Q: What surface does this nanobody cover on its target, bacterial ribosome-binding factor A?

The target: MVTERILRVNQLLKKELSSILSREIVFPDNCLVSISRAEATPNLQQARIYITVFPADKKQEVIASLQRRVYNIQQQLNKRLKMRPVPRIEIRADEGELKAQRIREILDSL

The starting binder: EVQLQASGGGFVQPGGSLRLSCAASGYTSSIYAIGWFRQAPGKEREFVSAISTSGGDTTYYADSVKGRFTISRDNSKNTVYLQMNSLRAEDTATYYCAPLGRGFFDPDNEDDDYWGQGTQVTVSS

In silico complex, binder last:
């Protein structure tokens, strides 16, 4: 269950990380990238950051690039956030295919 | 700073067509990409299409519009077009155009000045 506090932290993380990525990261040509969501743990020690990539065949390249830079991204996040602890971020691909699969399962069960 | 103005919306029957325009003013040579987004009432803003200015005008489409919408650019007019064909009721939304950074975008940006007023597309019989 996600509390209002965790929801607000997730929104803050998404906002601040979007600013960092837009300013600090140069993505490969022919890619469009967005943060889909952030999911912090209840104790705020960690947060998963889900990334959407267009086109999908560039997904692994973009995620690997972000993972190589995660230390620097984390340092920028630490400077921007007033909260303590600042969650340790983990970059993940947003698996939109899983969402489509769940929708199909719901439709099939009707 | 570049300013983008979306226009060309209207009422259209299902199966019809519209062409949206995104006119740029200011220092347009600094734009690396322009994206179209849309927001239906009660729904989140979603990506529709984009065209990059580098590498020969690479185009991008959301799966829901592929094959029906075509994005293009006329550099002589500093304008990006979104040709929308085979329109459906689910295409009804306010459409926004926005400058994209170096391949990053945030559909949940809450800055109204970033999105502008948009242009309304209504598909109804």
């Amino acid at each position: 269950m996600v509390t209002e506090r965790i929801l607000r932290v997730n929104q803050l993380l998404k906002k601040e990380l979007s600013s960092i990525l837009s300013r600090e990261i140069v993505f490969p040509d022919n890619c469009l990238v967005s943060i889909s969501r952030a999911e912090a743990t209840p104790n705020l020690q960690q947060a998963r950051i889900y990334i959407t990539v267009f086109p999908a065949d560039k997904k692994q390249e973009v995620i690997a690039s972000l993972q190589r830079r995660v230390y620097n991204i984390q340092q920028q996040l630490n400077k921007r956030l007033k909260m303590r602890p600042v969650p340790r971020i983990e970059i993940r691909a947003d698996e939109g295919e899983l969402k489509a699969q769940r929708i199909r399962e719901i439709l099939d069960s009707l | 700073e570049v300013q983008l103005q979306a226009s060309g919306g209207g009422f259209v029957q299902p199966g019809g067509s519209l062409r949206l325009s995104c006119a740029a003013s200011g220092y347009t040579s600094s734009i690396y990409a322009i994206g179209w987004f849309r927001q239906a009432p009660g729904k989140e803003r979603e990506f529709v299409s984009a065209i990059s200015t580098s590498g020969g005008d690479t185009t991008y489409y959301a799966d829901s519009v592929k094959g029906r919408f075509t994005i293009s650019r006329d550099n002589s007019k500093n304008t990006v077009y979104l040709q929308m064909n085979s329109l459906r009721a689910e295409d009804t939304a306010t459409y926004y155009c926005a400058p994209l950074g170096r391949g990053f975008f945030d559909p949940d940006n809450e800055d109204d000045d970033y999105w502008g007023q948009g242009t309304q597309v209504t598909v109804s019989s």

A: It covers one side of a helix, the following loop and the edge of a sheet. The binder's CDR3 pairs backbone to backbone with target Val33, while its framework rests on target Leu32 and Phe54. Every structure and outcome here is computed, not measured. Each mutant is compared with the template, the best design so far.

Q: Binder Phe104 nestles among target Ser18, Leu21, Ser22, Phe27, Val33, Ser34 and Ile35. What does F104W do?

A: It is computed to be strongly unfavorable. No reliable pose emerges, perhaps because tryptophan is too large for the pocket.

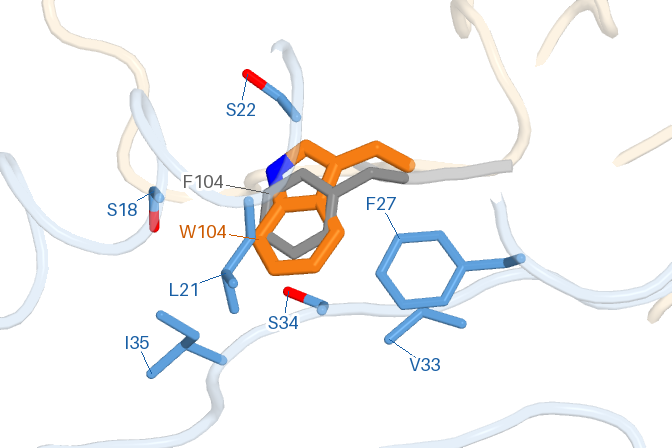
F104W, with the old side chain gray, the new one orange and target residues blue, including Leu21, Phe27 and Ile35. Dashes in these pictures mark polar contacts in a single prediction; the description keeps to bonds found in a majority of the models.

Q: What about F104K in that pocket, plus D108E, where binder Asp108 forms a salt bridge with target Lys14?

A: This mutant is computed to be highly unfavorable, with no dependable pose. Burying lysine's charge is a plausible cost, though the swaps are not separated.

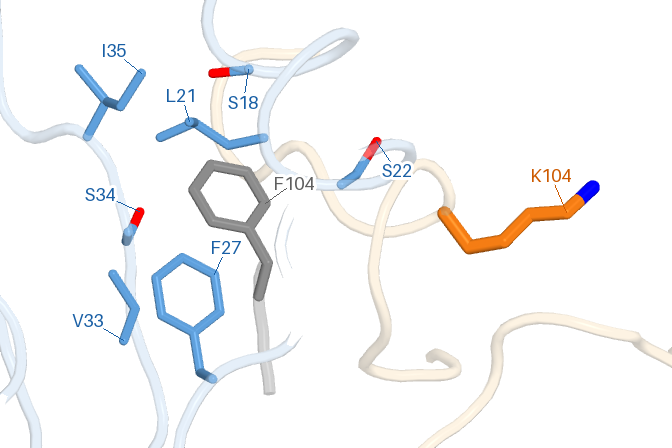
F104K overlaid on the template's pose, among target Leu21, Phe27 and Val33.

Q: Binder Phe105 lies against target Leu32, Val33, Ser34 and Phe54, its backbone hydrogen-bonding to Val33 and Ser34. How does F105L fare with F104W?

A: The pair is computed to be very unfavorable, and its placement is uncertain. F104W does that alone, so this says little about leucine.

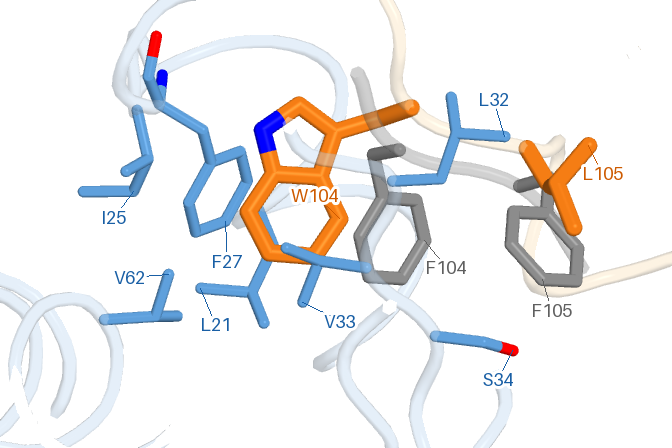
F104W and F105L on the template's pose, near target Phe27, Leu32 and Val33.

Q: And F105Y with R102N, where binder Arg102 only grazes target Val26 and Phe27?

A: Computed to be strongly favorable, this becomes the template. Asn102 hydrogen-bonds to the backbone of target Leu21, Ser22 and Ile25 and touches Ser22 and Phe27, while Tyr105 keeps the old ring's contacts. Binder Tyr32 gains a hydrogen bond to target Cys31's backbone, Asp106 meets target Ser18, and Glu110 forms a salt bridge with target Lys15. The short amide may satisfy exposed backbone at the helix end, though either swap could contribute.

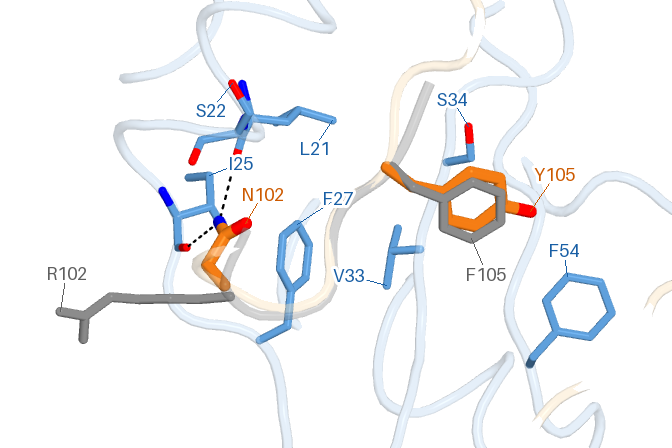
F105Y and R102N, with target Leu21, Ser22, Ile25 and Phe54.

Q: Binder Gly103 pairs with the backbone of target Val33. What if G103I accompanies F104I in the pocket?

A: The result is computed to be sharply unfavorable, without a trustworthy pose. Adjacent branched side chains might distort the pairing or fit the pocket poorly.

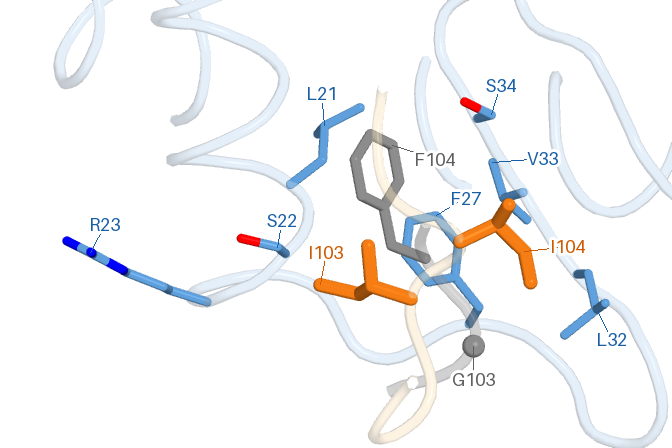
G103I and F104I on the template's pose, beside target Leu21, Phe27 and Val33.

Q: How about G103W with P107N, where binder Pro107 brushes target Ser34?

A: That is computed to be very unfavorable too, and no clear pose results. Losing both glycine's compactness and proline's rigidity may reshape the loop.

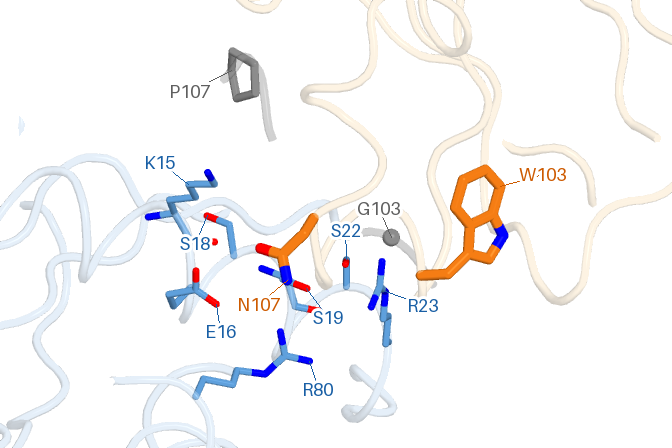
G103W and P107N on the template's pose, near target Ser18, Ser22 and Arg23.

Q: Binder Thr58 now skims target Asn30, and Asn102 holds the helix end. What comes of T58M with N102D?

A: Together they are computed to be highly unfavorable. The binder docks differently, with Met58 on target Lys99 and Ala100, and Asp102 forming salt bridges with the target's Lys14 and Arg102. Aspartate cannot donate hydrogen bonds as asparagine does, which may contribute.

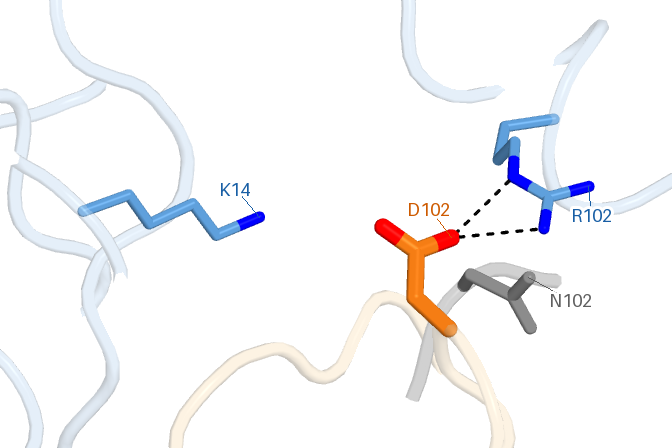
N102D with the template overlaid on the new pose, beside target Lys14 and Arg102.

Q: What about G103T at the backbone pairing, with D108Y at the bridge to target Lys14?

A: The mutant is computed to be strongly unfavorable. The pose changes and neither new residue keeps a lasting contact, possibly through crowding, loss of charge or both.

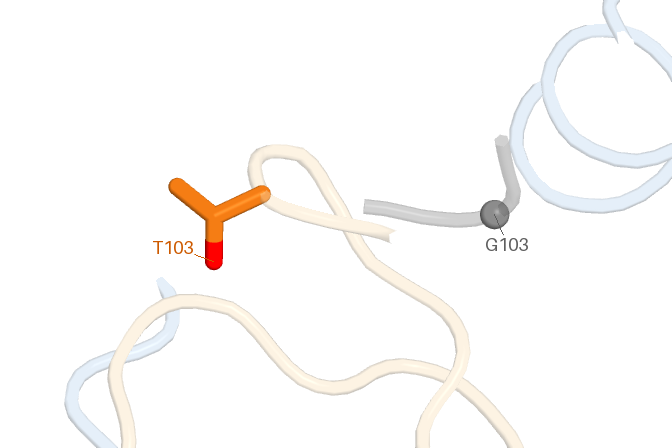
G103T with the template overlaid on the new pose, and no target residue close enough to draw.

Q: Binder Leu100 touches target Leu32. What does L100F do alongside Y105F, which restores the original ring by target Phe54?

A: This combination is computed to be unfavorable. Both positions keep their partners, so the contacts do not explain it.

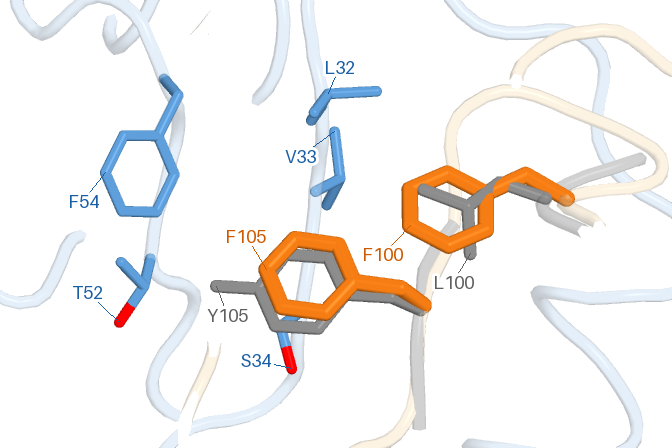
L100F and Y105F, with target Leu32, Val33 and Phe54.

Q: Binder Ser52, in CDR2, has no stable contact with the target. What about S52R?

A: It is computed to be favorable and joins the template. Arg52 makes a salt bridge with target Asp29 and a hydrogen bond to Asn30, suggesting that length and positive charge suit this loop. Binder Tyr60 trades its contacts with target Cys31 for a bond to Asn30's backbone, and binder Tyr32 eases off target Leu32.

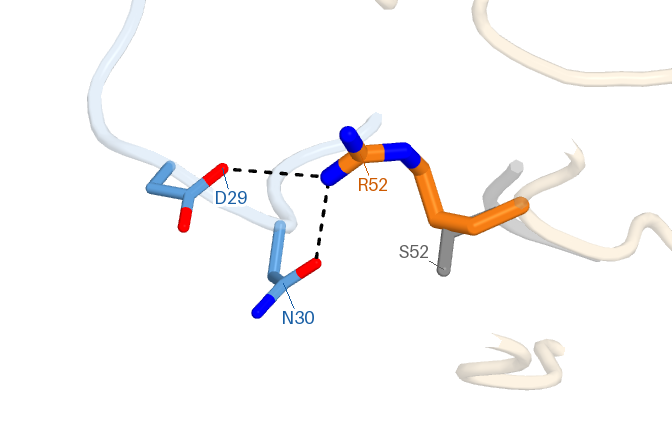
S52R, with target Asp29 and Asn30.

Q: Binder Asn102 bonds to the backbone of target Leu21, Ser22 and Ile25. What if N102R reverses that swap?

A: The reversal is computed to be unfavorable. Arginine bonds only to the backbone of target Arg23, supporting the idea that asparagine fits the helix end better.

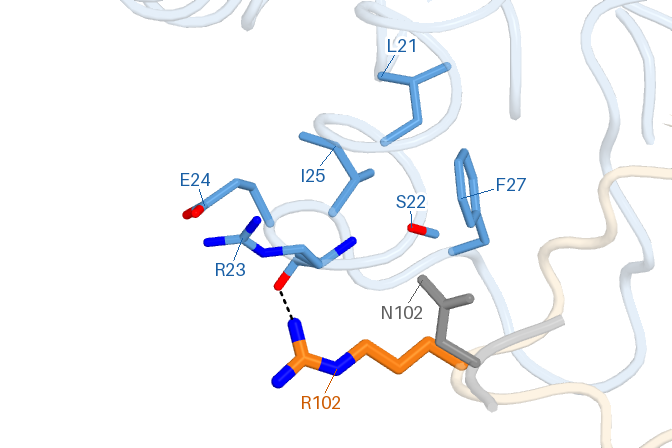
N102R, with target Leu21, Ser22, Arg23 and Ile25.

Q: Binder Tyr32 lightly touches target Asp29 through Leu32, and Asp106 rests on target Ser18. How do Y32R and D106S fare?

A: They are computed to be unfavorable as a pair. Arg32 gains a salt bridge with target Asp29 and a bond to Phe27's backbone, while Ser106 scarcely reaches target Ser18. The lost packing, or competition with binder Arg52 for Asp29, may outweigh the gains.

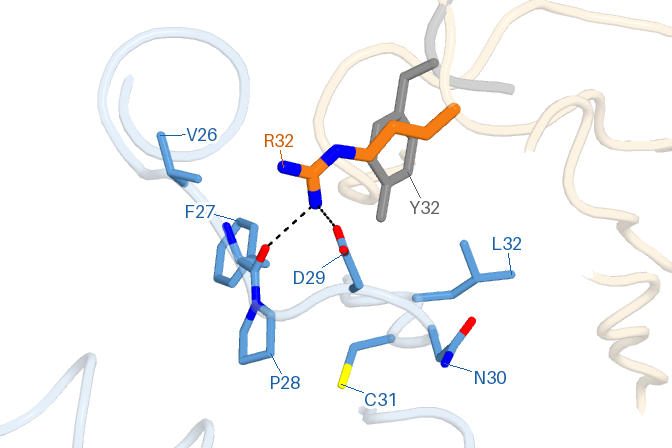
Y32R, with target Phe27, Asp29 and Asn30.

Q: Binder Phe104 fills the pocket by target Leu21 and Phe27. What does F104Y do?

A: The added hydroxyl is computed to be strongly unfavorable. Tyr104 keeps the packing and hydrogen-bonds to target Ser18 and Ile35's backbone, but binder Arg52 and Tyr60 lose their bonds to target Asn30, and Asp106 leaves Ser18. Accommodating the hydroxyl may shift the binder.

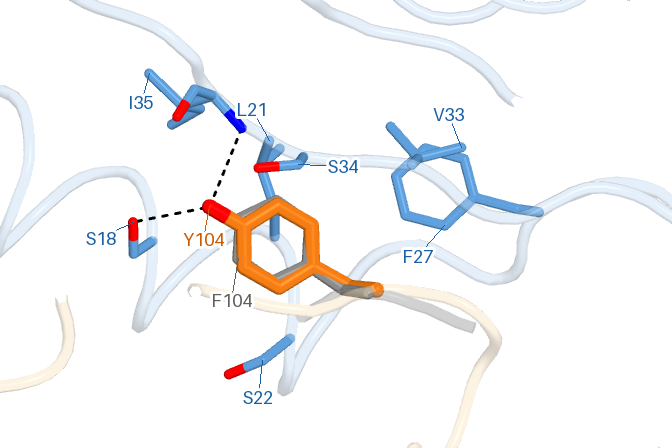
F104Y, with target Ser18, Phe27 and Ile35.

Q: And Y105G, where the binder's ring covers target Leu32 and Phe54?

A: Removing the ring is computed to be very unfavorable, leaving no convincing pose. Glycine probably sacrifices packing and loosens the paired backbone.

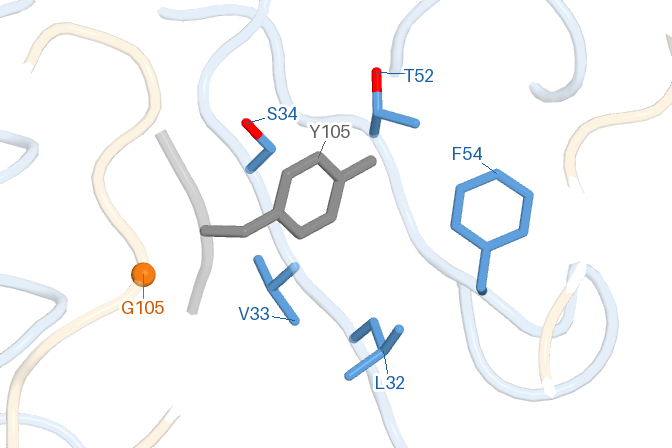
Y105G on the template's pose, near target Leu32, Val33 and Phe54.

Q: What about D108W, at the binder's salt bridge to target Lys14?

A: It is computed to be highly unfavorable, and the pose is unresolved. A bulky neutral ring cannot pair with lysine as a carboxylate does, which likely matters here.

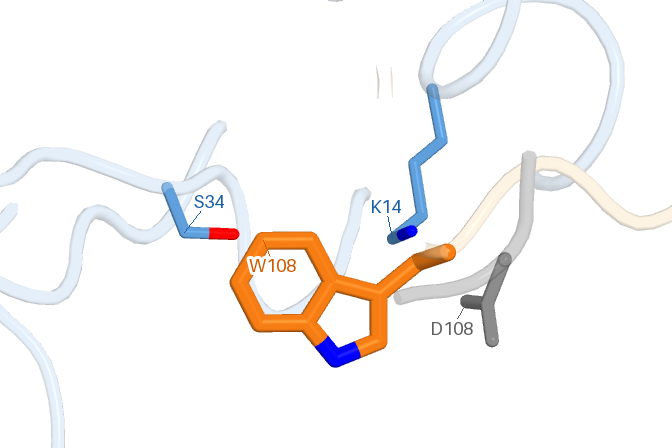
D108W on the template's pose, near target Lys14 and Ser34.

Q: Neither binder Ser29 nor Thr53 touches the target consistently. What happens with S29G and T53W?

A: The mutant is computed to be favorable, and both swaps enter the template. Neither new residue holds a contact, so the interface offers no explanation. An effect on loop shape is possible.

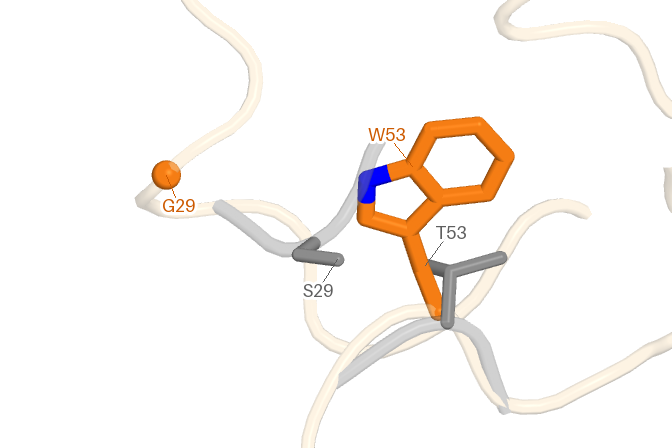
S29G and T53W with the template overlaid on the new pose, and no target residue within drawing range.

Q: Binder Pro107 only just reaches target Ser34. How does P107V fare?

A: That swap is computed to be sharply unfavorable. Val107 has no lasting contact, binder Thr58 and Tyr60 lose bonds to target Asn30, and Asn102 stops packing against target Ser22, although Tyr32 regains target Leu32. Proline probably helps hold CDR3 in shape.

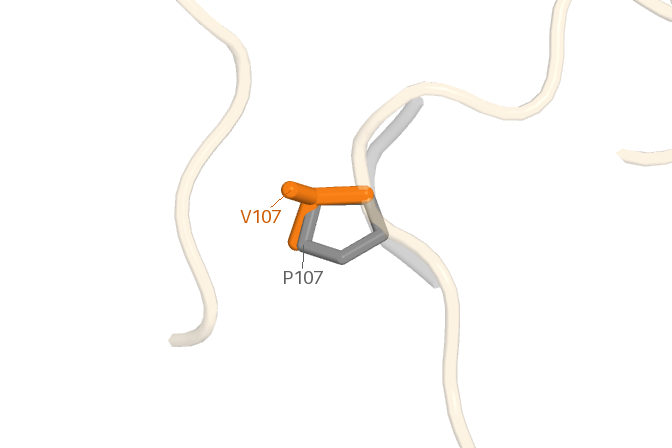
P107V with the template overlaid on the new pose, and no target residue near enough to show.

Q: Binder Arg52 engages target Asp29 and Asn30. What about R52K?

A: It is computed to be roughly neutral, so the template keeps arginine. Lysine preserves both interactions, and binder Tyr32 adds a hydrogen bond to Asp29. Either long, positive side chain seems to serve.

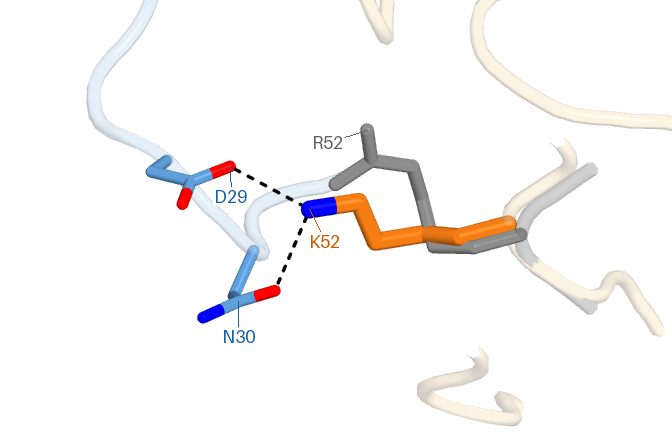
R52K, with target Asp29 and Asn30.

Q: Which design is best overall?

A: The one carrying S29G, S52R, T53W, R102N and F105Y. It is computed to be far more favorable than the start, with a confidently predicted interface.

Its sequence: EVQLQASGGGFVQPGGSLRLSCAASGYTGSIYAIGWFRQAPGKEREFVSAIRWSGGDTTYYADSVKGRFTISRDNSKNTVYLQMNSLRAEDTATYYCAPLGNGFYDPDNEDDDYWGQGTQVTVSS

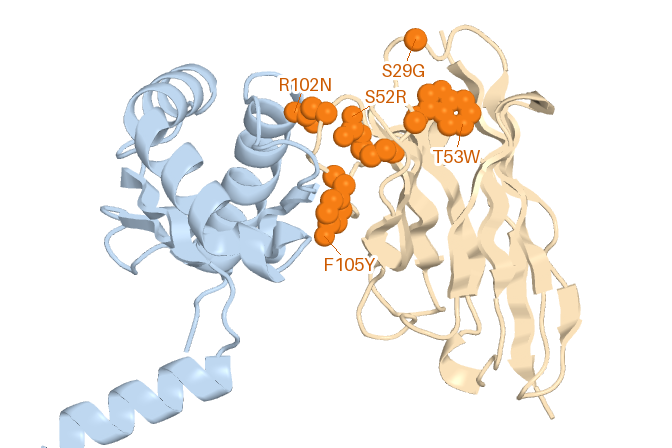
The final complex, with the target pale blue, the binder pale orange and side chains that differ from the start as orange spheres.

Q: What does this target want from a binder?

A: The predictions favor a CDR3 that pairs with target Val33 through Gly103 and an aromatic residue at 105, tyrosine in the best design. Between them, Phe104 fills the largely hydrophobic pocket, where even tyrosine or tryptophan fares poorly. Around this core, they favor Asn102 at the target's helix end, Asp108 facing target Lys14, and arginine or lysine at binder position 52 facing target Asp29. Binder Gly29 and Trp53 are favored as a pair, for unclear reasons.

They disfavor replacing binder Pro107, stripping the ring from 105 or putting a bulky neutral residue at 108. Every mutant that replaces Gly103 also fares badly, though each carries another swap. New hydrogen bonds alone do not ensure better predicted binding, especially when contacts elsewhere are lost.